User: How can a nanobody grip a site where exposed hydrophobic side chains sit among polar groups and strand backbone? The target is SirA protein from Alphaproteobacteria, possibly one domain of it.

Target sequence: MTKHEKFSPAPFQLDITSEVCPLTFVKTKLMLEKMPVNSTLEIRLKGKEPLKNVPNSILEHGYVILSFKPEEPYGALDRIHRLLVHKN

Starting nanobody: QVQLQESGGGLVQPGGSLRLSCAASGRSFSGAPKSWFRQAPGKEREFVAVALGDSGATFYADSVQGRFTVSRDDAKNTVYLQMNSLKPEDTAVYYCAIYDTRGNRIVKTYWGQGTQVTVSA

Folding the sequences together gives this model.
């Protein structure tokens, strides 16, 4: 209980590691539009272009990024990352 | 009682540089995402840059990529925006935003009062 002072809902999940632009952003936007306000989305993504473009597009649409980290501590710069997005 | 104070704005010629600062007081925001936004006359407020606390990752609007650098000093509770190669279209009021988070949610967003940046010959 002490790791959460109040219960947080589990994040929604989206895996776009098999997608290319523009579907990476389109699928992300569609998911965020369906989600309740004050909820979160965890996205798995990889590749130079999605790693730059998906977070930028999220921010340009007024959503908030809480966390952006690679899944594995070592490897190529464009390896799988997890992106945690808050819909306010 | 949280207060965000932006500074560093002013009048500058095209091609010039400015460094904005946003100092928070009232509590620590170490680890929280810290952002810059701007609003030009007659336009909606737009995202400029963000510095994430967890990984150090930074993101920029396409219009400022390569010219602006966001950085943070969590010990000073401060986020910075270094603006180089300034253009007239960068003229705007610049605002900082700091997010109070609990786990995977935002509890509250704090906004500064804004600082004017004017780029004119």
């Amino acid at each position: 209980m002490t790791k959460h002072e109040k219960f947080s809902p589990a994040p929604f999940q989206l895996d776009i590691t098999s997608e290319v632009c523009p579907l990476t952003f389109v699928k992300t936007k569609l998911m965020l539009e369906k989600m309740p306000v004050n909820s979160t989305l965890e996205i798995r993504l990889k590749g130079k272009e999605p790693l730059k473009n998906v977070p930028n597009s999220i921010l340009e649409h007024g959503y908030v990024i809480l966390s952006f980290k690679p899944e594995e501590p070592y490897g190529a710069l464009d390896r799988i990352h997890r992106l945690l997005v808050h819909k306010n | 009682q949280v207060q965000l104070q932006e500074s560093g704005g002013g009048l500058v010629q095209p091609g010039g540089s400015l460094r904005l600062s946003c100092a928070a007081s009232g509590r620590s925001f170490s680890g929280a995402p810290k952002s810059w936004f701007r609003q030009a006359p007659g336009k909606e407020r737009e995202f400029v840059a963000v510095a994430l606390g967890d990984s150090g990752a930074t993101f920029y609007a396409d219009s400022v990529q390569g010219r602006f650098t966001v950085s943070r000093d969590d010990a000073k509770n401060t986020v910075y925006l270094q603006m180089n190669s300034l253009k007239p279209e960068d003229t705007a009021v610049y605002y900082c935003a700091i997010y109070d988070t609990r786990g995977n949610r935002i509890v509250k967003t704090y906004w500064g009062q804004g600082t004017q940046v004017t780029v004119s010959a």

Reply: It has to cover the greasy patches while leaving buried polar groups with hydrogen-bond partners. The structures and outcomes here are all predictions, with no measured affinity behind them. Numbering runs sequentially along each chain, and each variant is compared with the reference, the best design so far.

User: What does T101F do in the nanobody's CDR3?

Reply: It is predicted to bind about the same, so the reference stays. Phe101 rests on target Leu66, which threonine only grazes. Elsewhere, binder Asn104 gains target Pro11 while binder Asp54 loses Lys69.

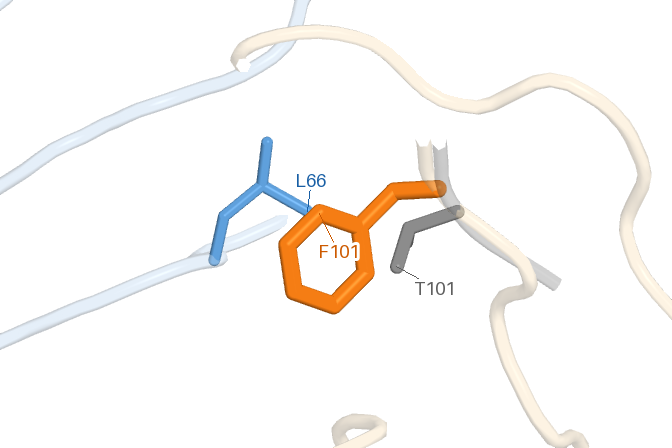
T101F beside target Leu66, with the old side chain gray, the new one orange and target residues blue. In every panel, a dashed line is a polar contact in that particular model; the description keeps to bonds found in a majority of the models.

User: And I106V, in the same loop?

Reply: The calculation favors it, and it becomes the reference. Ile106 touches target Val64, Leu66 and His86, and its backbone hydrogen-bonds to His86. Valine retains only the packing on His86, so the contacts don't explain the gain.

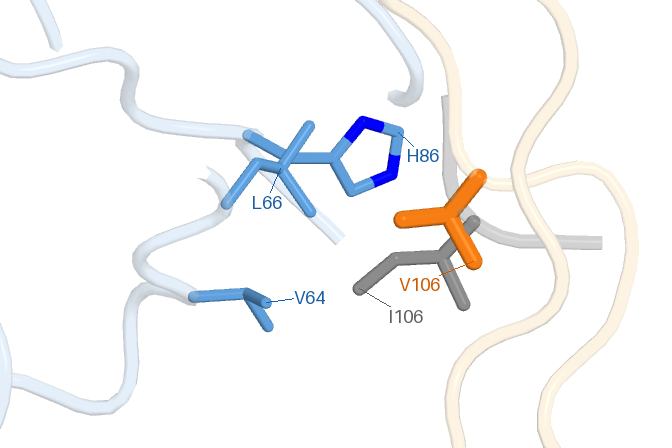
I106V with target Val64, Leu66 and His86.

User: What about F59V in CDR2?

Reply: It is predicted to bind far worse, with no reliable bound structure. Phe59 spans target Pro55 and Leu59 on the helix and Ile65 and Phe68 on the strand. Valine is probably too short to bridge them.

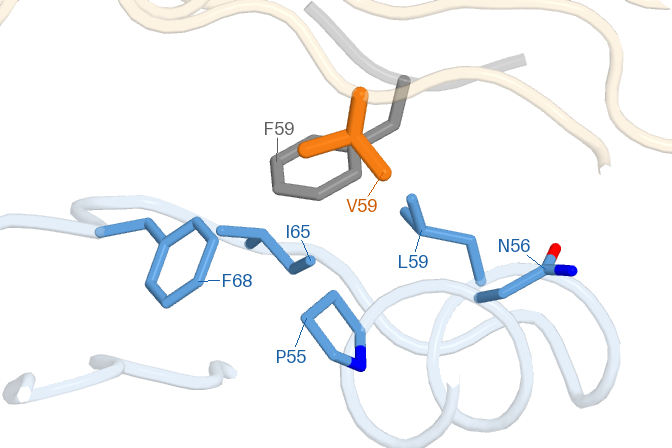
F59V with target Pro55, Leu59, Ile65 and Phe68.

User: How does F59L/Y99D/R105N fare, across CDR2 and CDR3?

Reply: It is less likely to bind, by the model. Leu59 keeps the ring's partners, Asp99 still meets target Val64, and Asn105 settles on target His86, which arginine only brushes. Binder Asp62 gains a hydrogen bond to Asn56, while binder Val50 and Asn104 lose packing. A charge against Val64 may be costly, but no change is isolated.

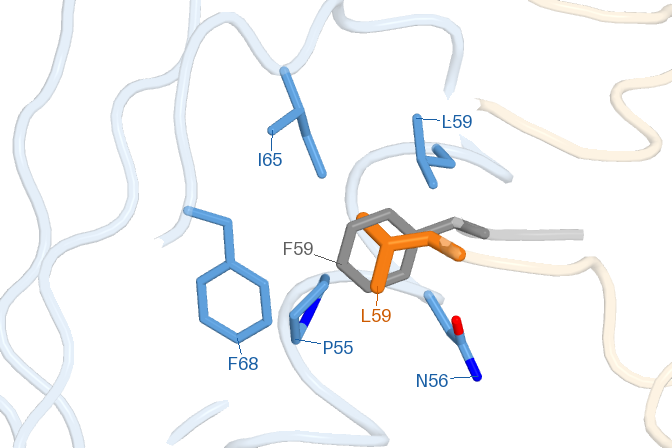
F59L with target Pro55, Leu59, Ile65 and Phe68.

User: What happens with V106Q?

Reply: The calculation disfavors it. Valine lies against target His86, whereas glutamine finds no lasting partner, although binder Val107 takes up contact with Leu66 and His86. A flexible polar chain seems to suit this spot poorly.

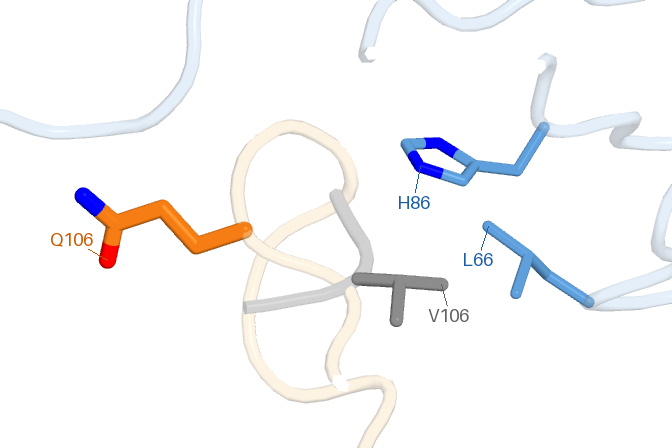
V106Q with target Leu66 and His86.

User: And T101Y?

Reply: This variant is predicted to bind better and is carried forward. Where threonine skims target Leu66, tyrosine covers both Leu66 and Leu84. The binder shifts, bringing its Tyr99 onto Leu66 and its Val50 off target Leu59. Reaching Leu84 may explain why tyrosine helps where phenylalanine doesn't.

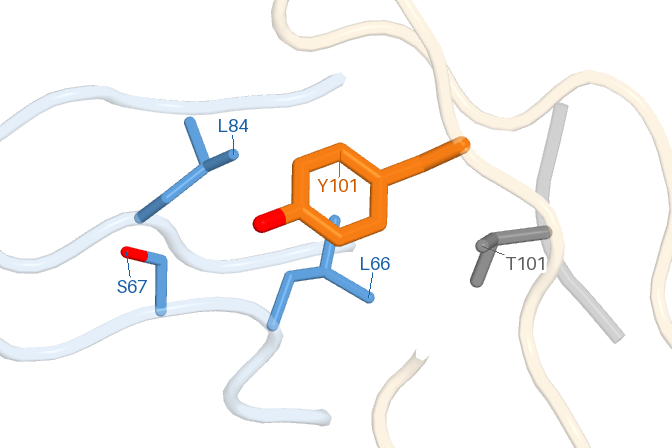
T101Y with target Leu66, Ser67 and Leu84.

User: What does Y99F do nearby?

Reply: By the model, it is more likely to bind, making it the new reference. Tyr99 touches target Val64 and Leu66, and phenylalanine only Val64. Removing a hydroxyl from these nonpolar surroundings may lower the cost of shedding water.

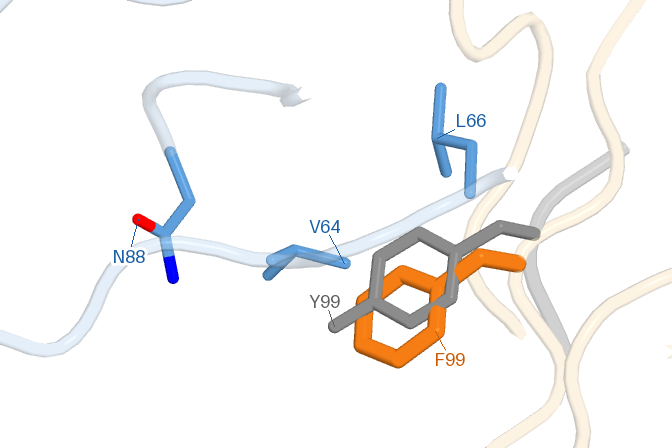
Y99F with target Val64, Leu66 and Asn88.

User: What about G31T in CDR1?

Reply: Predicted binding is essentially unchanged, and the change is dropped. Neither glycine nor threonine here keeps in contact with the target.

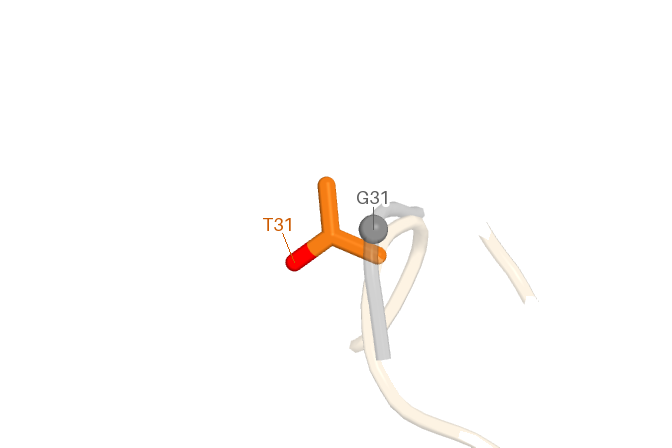
G31T, with no target residue close enough to be drawn.

User: And D54M in CDR2?

Reply: The calculation strongly disfavors it and yields no trustworthy complex. Asp54 hydrogen-bonds to target Ser67 and the Phe68 backbone, and lies against Ser67 and Lys69. Methionine's side chain is a poor hydrogen-bond partner, which probably leaves this polar stretch unsatisfied.

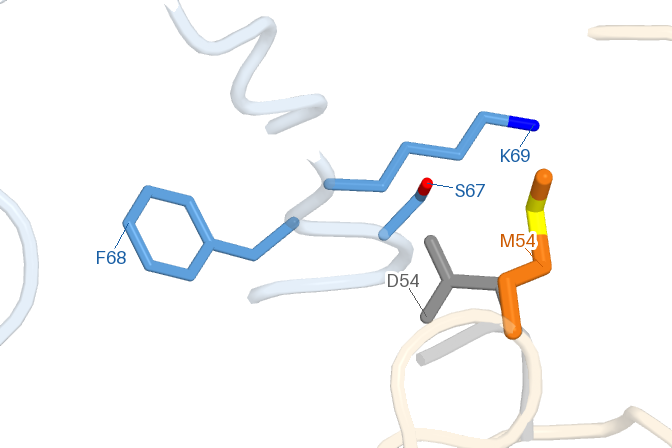
D54M laid onto the earlier design's pose, with target Ser67, Phe68 and Lys69.

User: How does K34M/N104F/R105Q do, across CDR1 and CDR3?

Reply: It is predicted to bind better, and all three changes join the reference. Phe104 keeps asparagine's contact with target Pro11 and its backbone hydrogen bond to Thr40, and adds Leu84. Gln105 rests on target Pro9, whereas arginine just brushes Thr40. Binder position 34 has no stable target contact either way. Extra nonpolar burial is plausible, but the credit can't be divided.

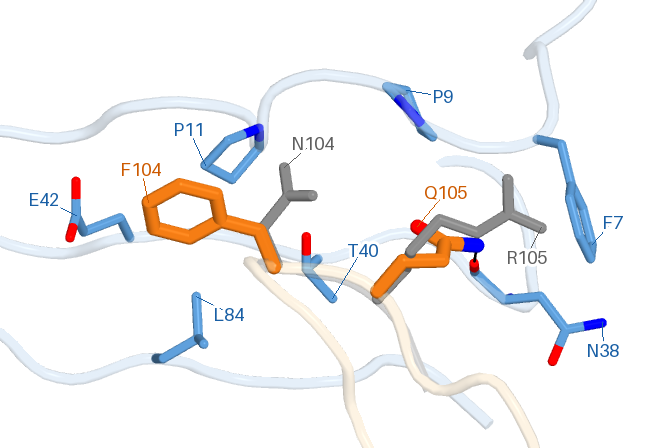
N104F/R105Q with target Pro9, Pro11, Thr40 and Leu84.

User: What about F99P?

Reply: The model makes it less likely to bind. Proline touches target Leu66 in place of the ring's Val64, while binder Phe59 loses Ile65 and binder Gln105 loses Pro9. Its constrained backbone may distort CDR3.

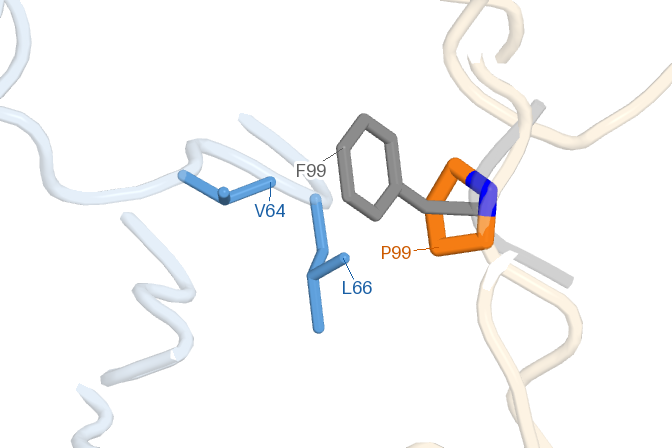
F99P with target Val64 and Leu66.

User: And L52T/S55L/F104Y, in CDR2 and CDR3?

Reply: The calculation has no real preference, so the reference stands. Thr52 only skims target Ile65 to Phe68, where leucine packs. Leu55 trades serine's hydrogen bond to the Phe68 backbone for contact with target Lys69 and Pro70. Tyr104 keeps its contacts and adds a backbone hydrogen bond to target Ser8. Binder Asp54 loses its Phe68 bond and Ser67 packing but forms a salt bridge with Lys69. Gains and losses may cancel.

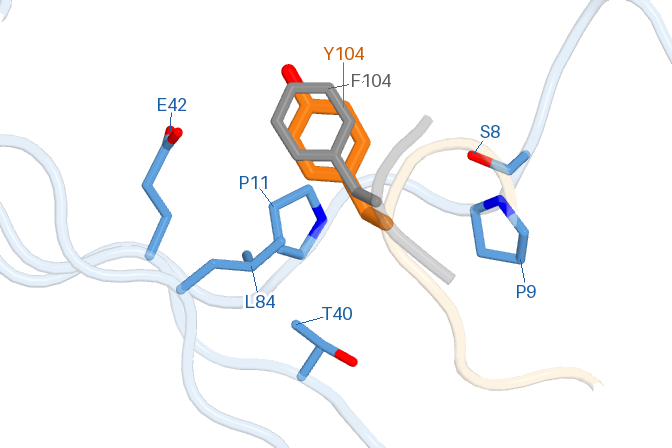
F104Y with target Ser8, Pro11, Thr40 and Leu84.

User: What does L52G do?

Reply: It is predicted to bind much worse, and no convincing binding arrangement emerges. Leu52 sits on target Ile65, Ser67 and Phe68. Glycine removes that side chain entirely and may also loosen CDR2.

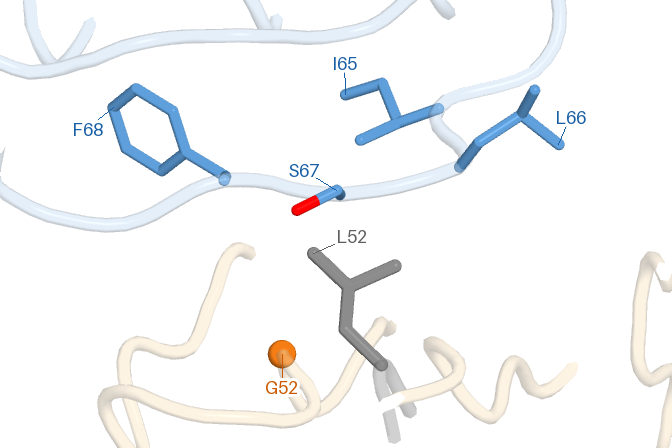
L52G with target Ile65, Ser67 and Phe68.

User: What about S55T?

Reply: It is about as likely to bind, by the model, and isn't kept. Threonine preserves serine's hydrogen bond to the target's Phe68 backbone and adds contact with Lys69, while binder Phe59 loses Ile65.

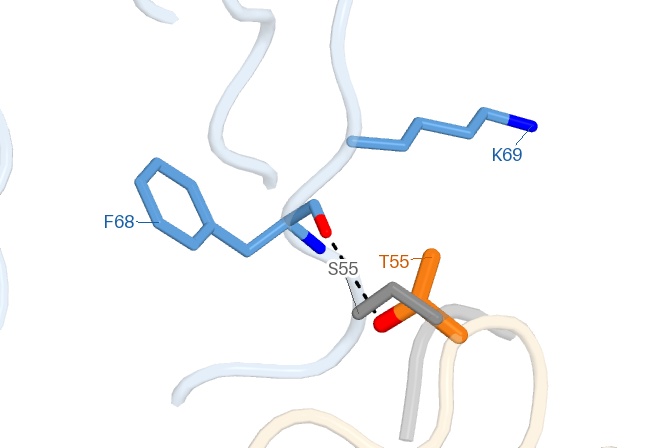
S55T with target Phe68 and Lys69.

User: And L52I?

Reply: Predicted binding holds level, so leucine stays. Isoleucine keeps target Ile65 and Ser67 but misses Phe68. Binder Asp54 loses its Phe68 backbone bond, and binder Ser55 gains Lys69. The exact side-chain shape at 52 seems negotiable.

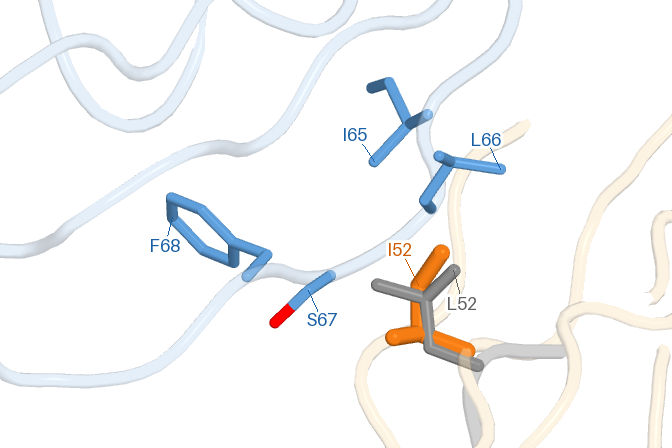
L52I with target Ile65, Ser67 and Phe68.

User: How does V106S fare?

Reply: It is disfavored by the calculation. In this reference Val106 lies on target Leu66 and His86. Serine holds neither, and binder Val107 takes over, as it does with glutamine. Both results suggest that position 106 needs a nonpolar side chain.

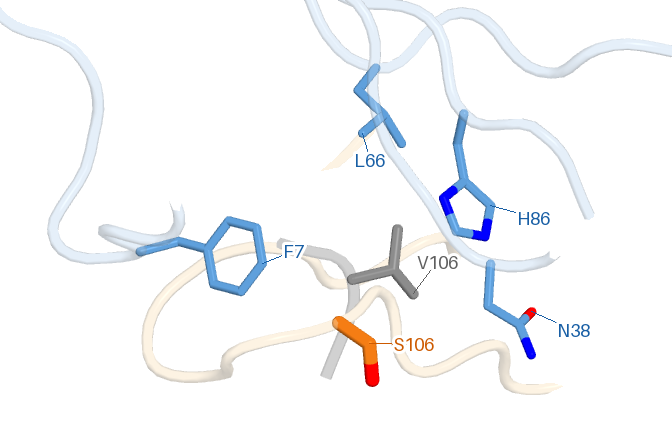
V106S with target Leu66 and His86.

User: Which design comes out best overall?

Reply: The one carrying K34M/Y99F/T101Y/N104F/R105Q/I106V. It is predicted to bind far better than the start, with a confidently modelled interface.

Final sequence: QVQLQESGGGLVQPGGSLRLSCAASGRSFSGAPMSWFRQAPGKEREFVAVALGDSGATFYADSVQGRFTVSRDDAKNTVYLQMNSLKPEDTAVYYCAIFDYRGFQVVKTYWGQGTQVTVSA

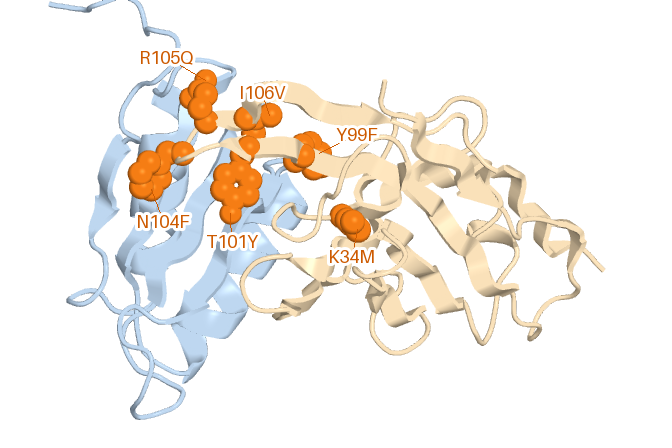
The final complex, with the target pale blue, the binder pale orange and side chains that differ from the start as orange spheres.

User: So what does this target want from a binder?

Reply: In CDR2, the predictions favor a large hydrophobic group, Phe59, bridging the target's helix and strand. They also favor leucine or isoleucine at 52 against target Ile65, and Asp54 beside target Ser67. Serine and threonine serve equally at binder position 55.

In CDR3, they favor covering the target's nonpolar strand surface: Phe99 on Val64, Tyr101 on Leu66 and Leu84, and compact Val106 on Leu66 and His86. Binder Phe104 on Pro11 and Leu84 fits that pattern, though it is supported only in combination.

The changes to avoid, by the model, are glycine at 52, methionine at 54, valine at 59, proline at 99 and polar side chains at 106.